# Fitting a nanobody to a phage ABA sandwich domain

The surface this nanobody covers on its target, a phage ABA sandwich domain-containing protein, combines loops, part of a helix and a short strand. Hydrophobic and charged side chains lie side by side on it.

Target sequence: MTEELVTLETAKLLKEKGFNERKYLIDVSTLNHCYKYLSVPPQSVAQKWLRETKNIHICVYNCACGYGYEISKADNGTHITSSVYEGPNDGGKWDVYEDALEAGLQEALKLI

Starting nanobody: QVQLVESGGGLVQAGGSLRLSCAASGRTSHILAMGWYRQAPGKQRELVAAINVLDGIDYGDFVKGRFTISRGNAKNTVYLQMNSLSVEDTAVYYCAALDLRSLLNRGPDDLGFLYWGQGTQVTVSS

This is the structural model for those sequences.
Amino acid sequence: MTEELVTLETAKLLKEKGFNERKYLIDVSTLNHCYKYLSVPPQSVAQKWLRETKNIHICVYNCACGYGYEISKADNGTHITSSVYEGPNDGGKWDVYEDALEAGLQEALKLI
Amino acid sequence: QVQLVESGGGLVQAGGSLRLSCAASGRTSHILAMGWYRQAPGKQRELVAAINVLDGIDYGDFVKGRFTISRGNAKNTVYLQMNSLSVEDTAVYYCAALDLRSLLNRGPDDLGFLYWGQGTQVTVSS
Repeated sequence: MTEELVTLETAKLLKEKGFNERKYLIDVSTLNHCYKYLSVPPQSVAQKWLRETKNIHICVYNCACGYGYEISKADNGTHITSSVYEGPNDGGKWDVYEDALEAGLQEALKLI
Repeated sequence: QVQLVESGGGLVQAGGSLRLSCAASGRTSHILAMGWYRQAPGKQRELVAAINVLDGIDYGDFVKGRFTISRGNAKNTVYLQMNSLSVEDTAVYYCAALDLRSLLNRGPDDLGFLYWGQGTQVTVSS
């Protein structure tokens, strides 16, 4: 039932790149007097936002060595990059799907 | 799921300094804040200092500029520099962390999901 939330590092990148969904705002001033907010969405919401607003599609794929990711243009599928460029295998670096997706989200956010 | 390991406590003369450190390990990707509390015998545990994920800082009123909290970058580590210590600072100092998932699932007990270290004794002699 509960979707995996982006990491706080990814949430900070999302904020830097203009993600401003109020539904997922959290109050990070719980231990202090500042009213500071950070939007921490589910991974799927971040993925959709990149696809719909930044023309970036992220695909997580499975292979013998684990999950990897590919990033392409959302409107036509033109390849941009992949986890294959970071390792000796087919880019399958993660045992957990959500870890590969998180890595893909962070890489995509650096491209914009 | 989050483990906190403290170090740096001990015995120090009044007017002296100590530096405490705390490292978080385990599932640390959603830690909203880390900080220090202290408890002297017969007293309630009280906030010393806290730093949040956006580098907002809060100090207990008794600190009066004598202590400084800071963050180590790549390790979910916080430091407490304690200067101008007095005998009233003698206490067990506890590292604490607040996790987002605990906050989102919180019931009526707002502090029920804070993670705590084992504590480190700070003793200030005159």

All structures and binding outcomes here are computed, not measured. Numbering runs sequentially along each chain, without an antibody scheme. Each step makes swaps in the template, the best nanobody so far, and is judged against it.

## Step 1

Q: Does His30Gln/Gly56Gln improve recognition of the target?

A: No, predicted recognition worsens greatly, and no reliable pose emerges. In the template, His30 in CDR1 hydrogen-bonds to target Val6's backbone, and Gly56 in CDR2 to target Asn32. Either swap could be responsible.

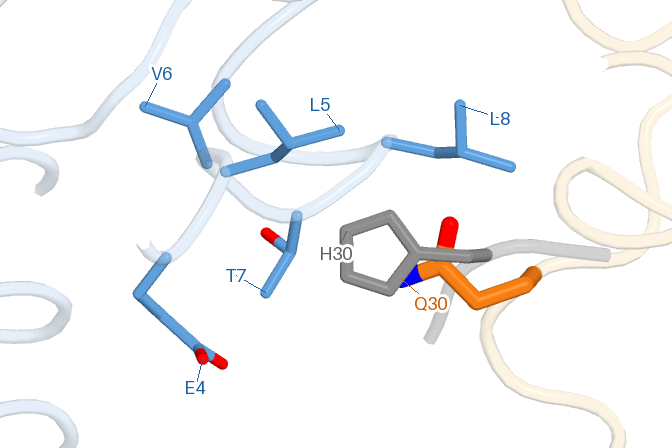
His30Gln near target Val6 and Thr7, with the old side chain gray, the new orange and target residues blue. Dashes in these pictures mark polar contacts in a single prediction; the text counts only contacts that most of the models share.

## Step 2

Q: Can you tell me whether Ile57Thr/Leu104Arg affects binding?

A: It seems to: predicted binding weakens. Thr57 gains a backbone hydrogen bond to target Asn32, but CDR3's Arg104 loses leucine's faint contact with target Leu5. Nearby, the binder's Leu100 leaves target Val40 and its Arg101 leaves target Glu4, suggesting a disturbed loop.

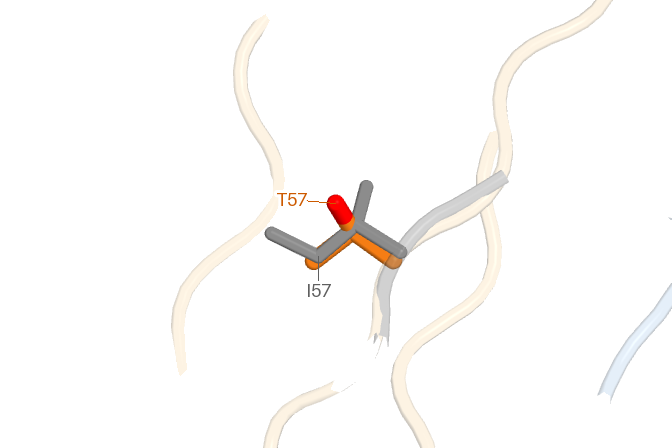
Ile57Thr, with no target residue near enough to draw.

## Step 3

Q: Is Ile31Leu/Leu54Thr a poorer binder than the template?

A: Yes, it is predicted to be far poorer, with no dependable placement. Ile31 only grazes target Leu8, whereas Leu54 rests against target Val28, Lys36 and Leu38. Small, polar threonine may cover that patch badly.

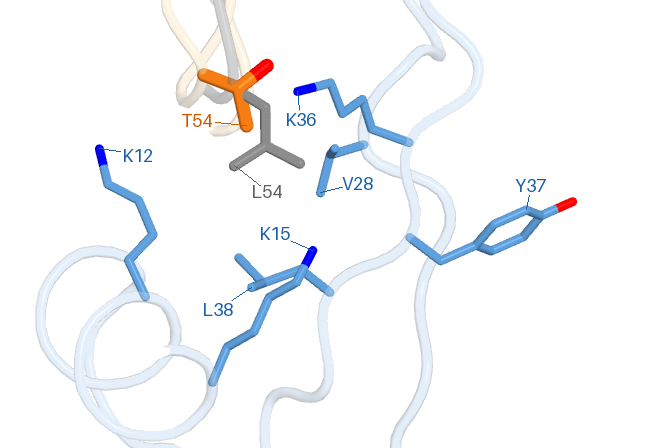
Leu54Thr near target Val28, Lys36 and Leu38.

## Step 4

Q: Does Ser29Thr/Leu32Phe strengthen or weaken the complex?

A: It greatly weakens the modelled complex, leaving the pose uncertain. Ser29 shares a backbone-to-backbone hydrogen bond with target Leu8, and Leu32 lies against target Leu8 and Ile26. Extra bulk at either position may crowd this close approach.

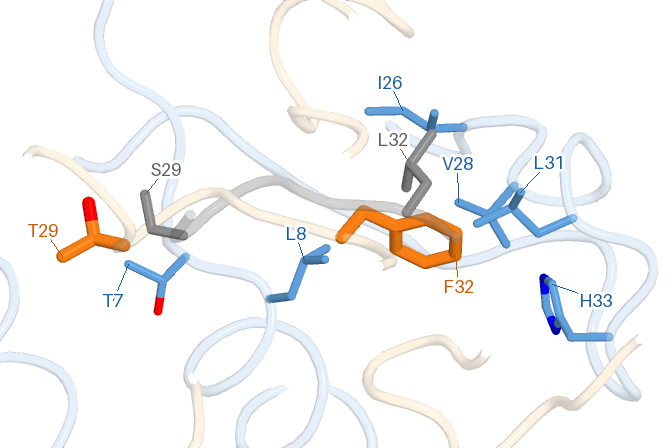
Ser29Thr/Leu32Phe near target Thr7, Leu8 and Ile26.

## Step 5

Q: Does Ser29Gly/His30Trp/Ile57Thr confer improved recognition?

A: Yes, predicted recognition improves, making this the template. Gly29 keeps the backbone bond to target Leu8. Trp30 spreads over target Glu4, Val6 and Thr7 and hydrogen-bonds to the backbone of Leu5 and Val6, while the binder's Arg27 gains a salt bridge to target Glu4. Thr57 makes no lasting contact, so CDR1 probably supplies the gain.

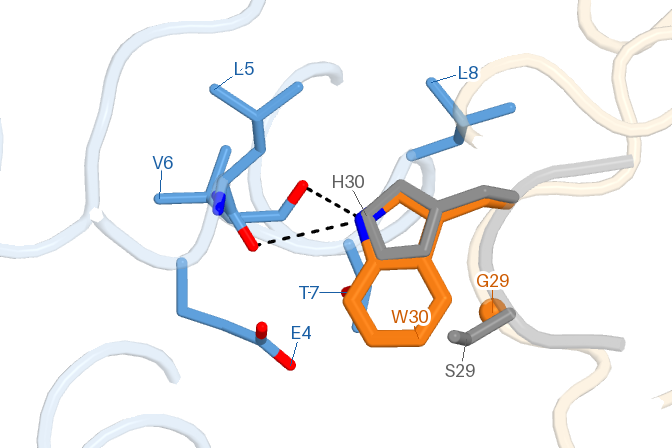
Ser29Gly/His30Trp beside target Glu4 through Leu8.

## Step 6

Q: Does Asn52Ile/Val53Ile/Leu98Phe affect how the nanobody binds?

A: It seems to: predicted binding weakens sharply. The pose shifts, and Ile52 merely brushes target Leu31. Ile53 loses valine's packing against target Leu8 and Val28 and its backbone bond to Lys12, while Phe98 loses target Thr30. The bulkier side chains may not fit together.

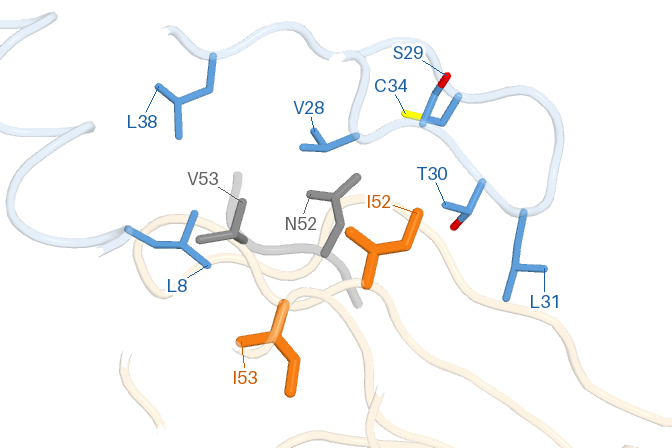
Asn52Ile/Val53Ile near target Leu8, Val28 and Leu31.

## Step 7

Q: Is Gly29Phe/Arg101Ser a poorer binder than the template?

A: Yes, far poorer by prediction, without a trustworthy pose. Serine cannot replace Arg101's salt bridge to target Glu4, and a ring at binder position 29 may obstruct the backbone bond to target Leu8.

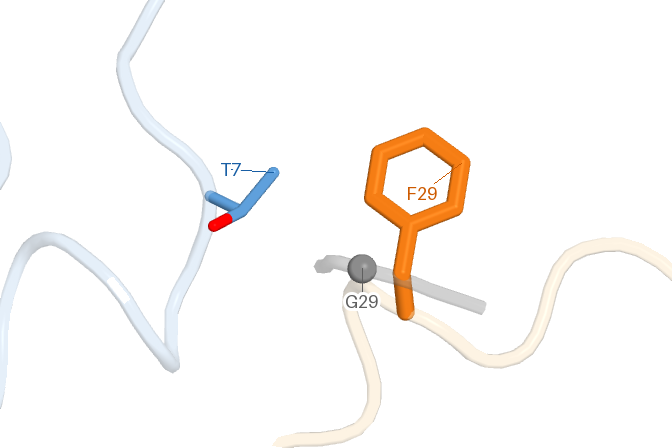
Gly29Phe beside target Thr7.

## Step 8

Q: Does Gly29Ser/Trp30His/Ala33Val strengthen or weaken the complex?

A: It weakens the computed complex. Ser29 keeps the backbone bond, but His30 lacks tryptophan's contacts with target Glu4 and Leu5, and Val33 loses alanine's packing against target Leu31. This fits step 5, though the third swap clouds the comparison.

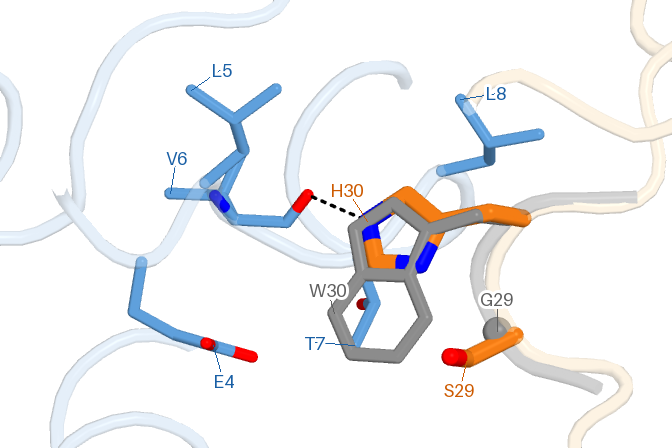
Gly29Ser/Trp30His beside target Glu4 through Leu8.

## Step 9

Q: Does Asn52Asp/Leu111Lys improve recognition of the target?

A: Yes, modelled recognition improves, and both swaps enter the template. Two largely idle positions form salt bridges: Asp52 in CDR2 with target Lys36, and Lys111 in CDR3 with target Asp27. Asp52 also meets target Thr30. Complementary charge plausibly helps, though neither swap is tested alone.

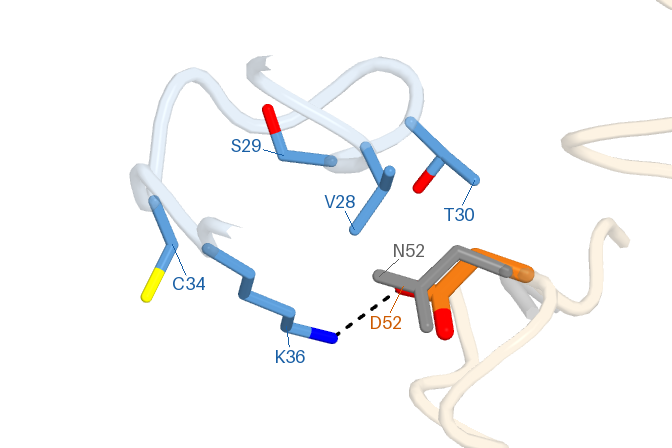
Asn52Asp near target Thr30 and Lys36.

## Step 10

Q: Can you tell me whether Trp30Asp/Leu100Val/Lys111Asn affects binding?

A: It seems to: predicted binding falls steeply, and no pose is convincing. Asp30 replaces a broad ring with negative charge near target Glu4, Val100 shortens the side chain reaching target Ile26, and Asn111 cannot form a salt bridge with target Asp27. Each could contribute.

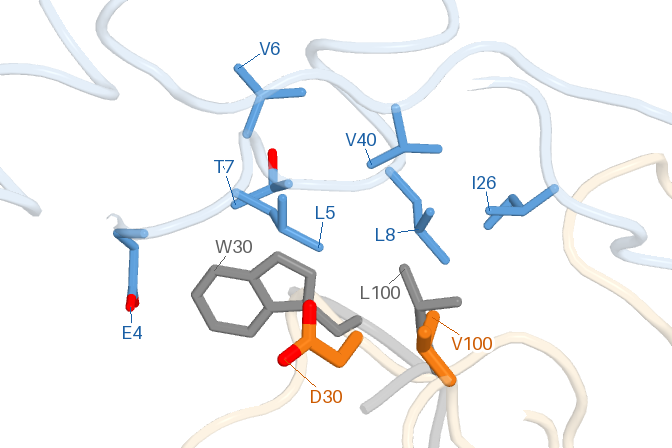
Trp30Asp/Leu100Val laid onto the template's pose, near target Glu4, Val6, Ile26 and Val40.

## Step 11

Q: Is Asp52Arg/Leu104Asn a poorer binder than the template?

A: Yes, it is expected to be much poorer and cannot be placed reliably. Arg52 puts positive charge where aspartate pairs with target Lys36, probably causing repulsion. Asn104 also replaces a hydrophobic side chain that skims target Leu5 and Ile26.

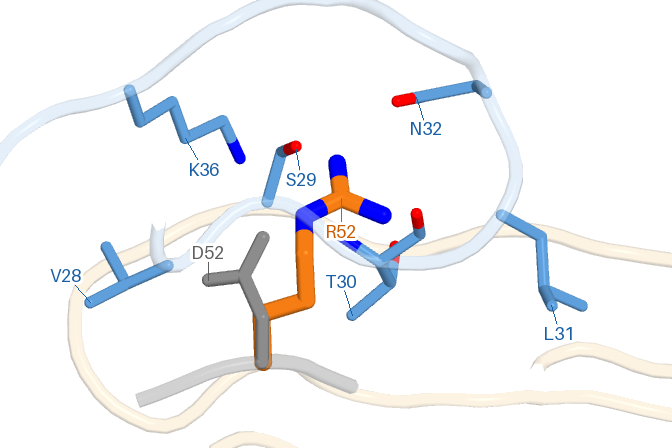
Asp52Arg laid onto the template's pose, near target Thr30 and Lys36.

## Step 12

Q: Does Val53Phe/Leu54Phe strengthen or weaken the complex?

A: It strengthens the predicted complex and becomes the template. Phe53 gives up target Val28 to lie along the helix at Leu8, Glu9 and Lys12, while Phe54 retains target Val28 and Lys36. The rings may suit the lysines' long hydrocarbon stems. The binder's framework Lys75 gains a salt bridge to target Glu9, although its Asp52 loses the one to Lys36.

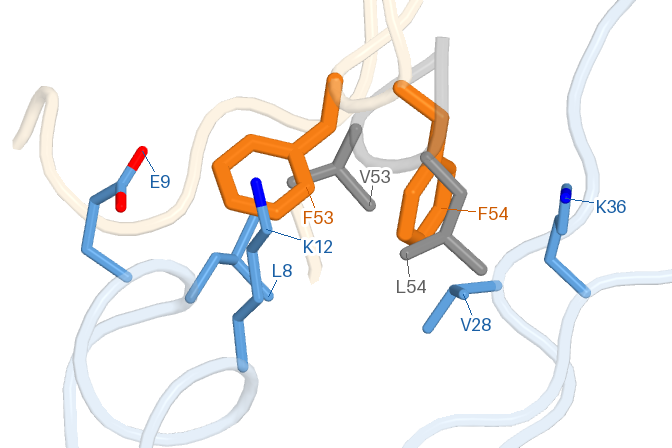
Val53Phe/Leu54Phe near target Leu8, Glu9, Lys12, Val28 and Lys36.

## Step 13

Q: Does Phe54Asp/Leu100Ile confer improved recognition?

A: No, computed recognition worsens. Asp54 trades ring packing for salt bridges to target Lys12 and Lys36, and Ile100 trades target Val40 for Leu8. The binder's Phe53 leaves target Leu8 and Glu9, and its Lys75 bridge breaks. The new charge pairs apparently cannot offset these losses.

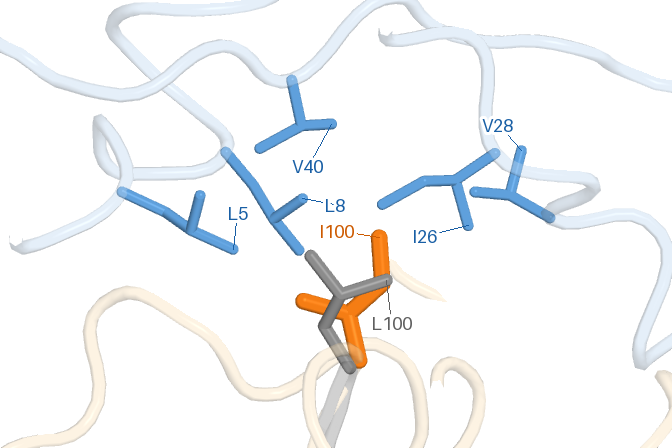
Leu100Ile near target Leu8, Ile26 and Val40.

## Step 14

Q: Does Phe53Tyr/Leu103Tyr affect how the nanobody binds?

A: It seems to: modelled binding weakens. Tyr53 hydrogen-bonds to the target helix backbone but stops packing against Glu9 and Lys12. Tyr103 engages target Ile26 and Asp27, where leucine hardly reaches. Burying hydroxyls may carry a cost, but the contacts alone do not explain the result.

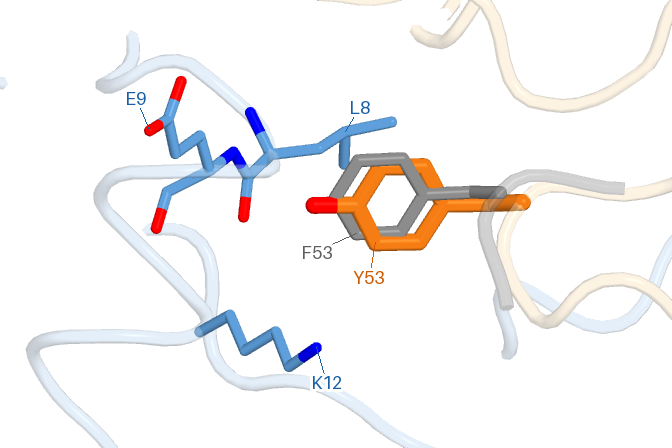
Phe53Tyr beside target Leu8, Glu9 and Lys12.

## Step 15

Q: Is Arg27His/Leu100Met a poorer binder than the template?

A: Yes, it is predicted to be far poorer. Met100 keeps target Ile26 and Val40 and adds Leu8. However, His27 loses the salt bridge to target Glu4, and the binder's Trp30 loses its bond to target Leu5. The missing charge is a plausible but unproven cause.

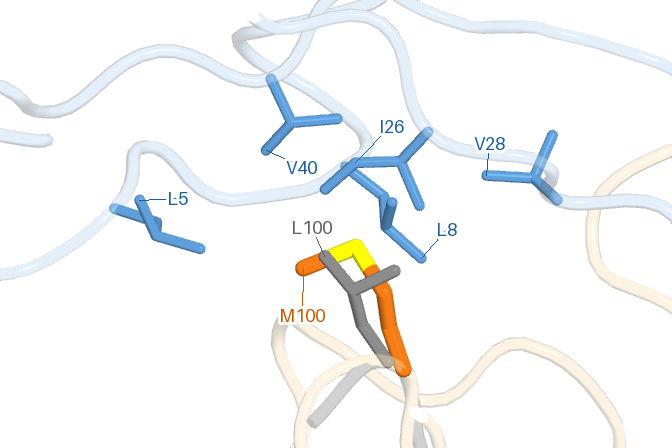
Leu100Met near target Leu8, Ile26 and Val40.

## Step 16

Q: Does Gly29Ile/Leu104Pro strengthen or weaken the complex?

A: It severely weakens the modelled complex, and no clear pose remains. Branched Ile29 may crowd the backbone bond to target Leu8. Proline removes a leucine resting on target Ile26 and may distort CDR3.

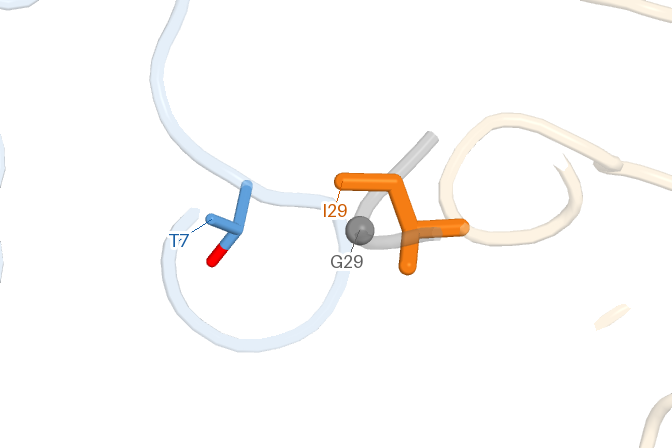
Gly29Ile beside target Thr7.

## Step 17

Q: Does Asp58Trp/Leu100Phe improve recognition of the target?

A: No, predicted recognition worsens. Trp58 turns a glancing contact with target Leu31 into packing, and Phe100 adds target Leu5 and Leu8. Yet the binder's Trp30 loses contacts with target Leu5 and Val6, and its Ala33 leaves target Thr30. Added bulk may displace established contacts.

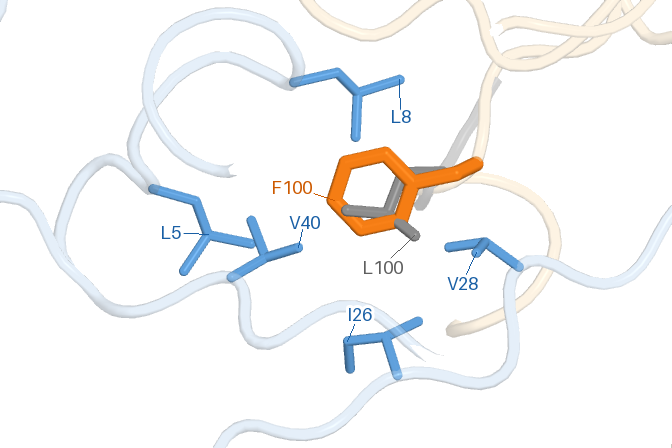
Leu100Phe near target Leu5, Leu8, Ile26 and Val40.

## Step 18

Q: Can you tell me whether Ala33Leu/Leu114Ala affects binding?

A: It seems to: predicted binding improves, and both swaps are kept. Leu33 reaches target Leu31 as well as Thr30, which alanine already touches. Its length may supply what valine's does not in step 8. Binder position 114 has no persistent contact before or after, though an indirect effect remains possible.

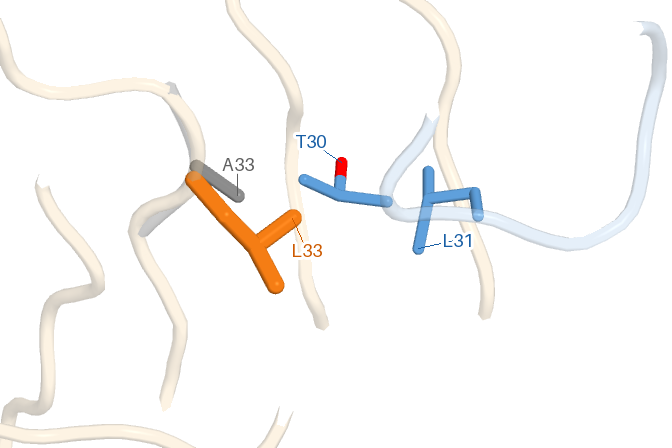
Ala33Leu beside target Thr30 and Leu31.

## The resulting design

Step 18 gives the overall best design, predicted to bind far better than the start. It carries the swaps from steps 5, 9, 12 and 18.

Final sequence: QVQLVESGGGLVQAGGSLRLSCAASGRTGWILLMGWYRQAPGKQRELVAAIDFFDGTDYGDFVKGRFTISRGNAKNTVYLQMNSLSVEDTAVYYCAALDLRSLLNRGPDDKGFAYWGQGTQVTVSS

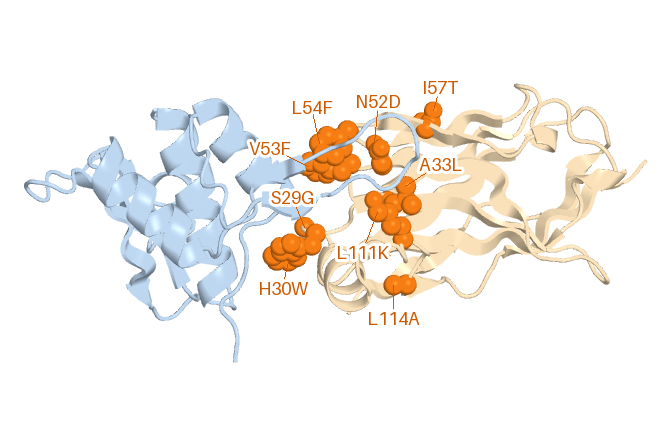
The final complex, with the target pale blue, the binder pale orange and side chains changed from the start as orange spheres.

## What this target wants

The predictions favor a CDR1 lying close along target Glu4 through Leu8, with tiny Gly29 for the backbone bond and broad Trp30 for packing. Hydrophobic Leu32 and Leu33 extend the cover to target Val28, Thr30 and Leu31. In CDR2 they favor aromatic Phe53 on the target helix and Phe54 over target Val28 and Lys36, with aspartate at binder position 52. In CDR3, Leu100 and Leu104 cover target Ile26.

They also favor positive binder residues opposite the target's acids: Arg27 and Arg101 at Glu4, Lys75 at Glu9, and Lys111 at Asp27.

In the binder, they disfavor anything larger than serine at 29, small polar residues at 54, isoleucine or arginine at 52, replacing Trp30, Leu100 or Leu104, and removing the charge at 27, 101 or 111. Extra contacts do not reliably help when existing ones are lost. Because every step combines swaps, each single-position preference remains an inference.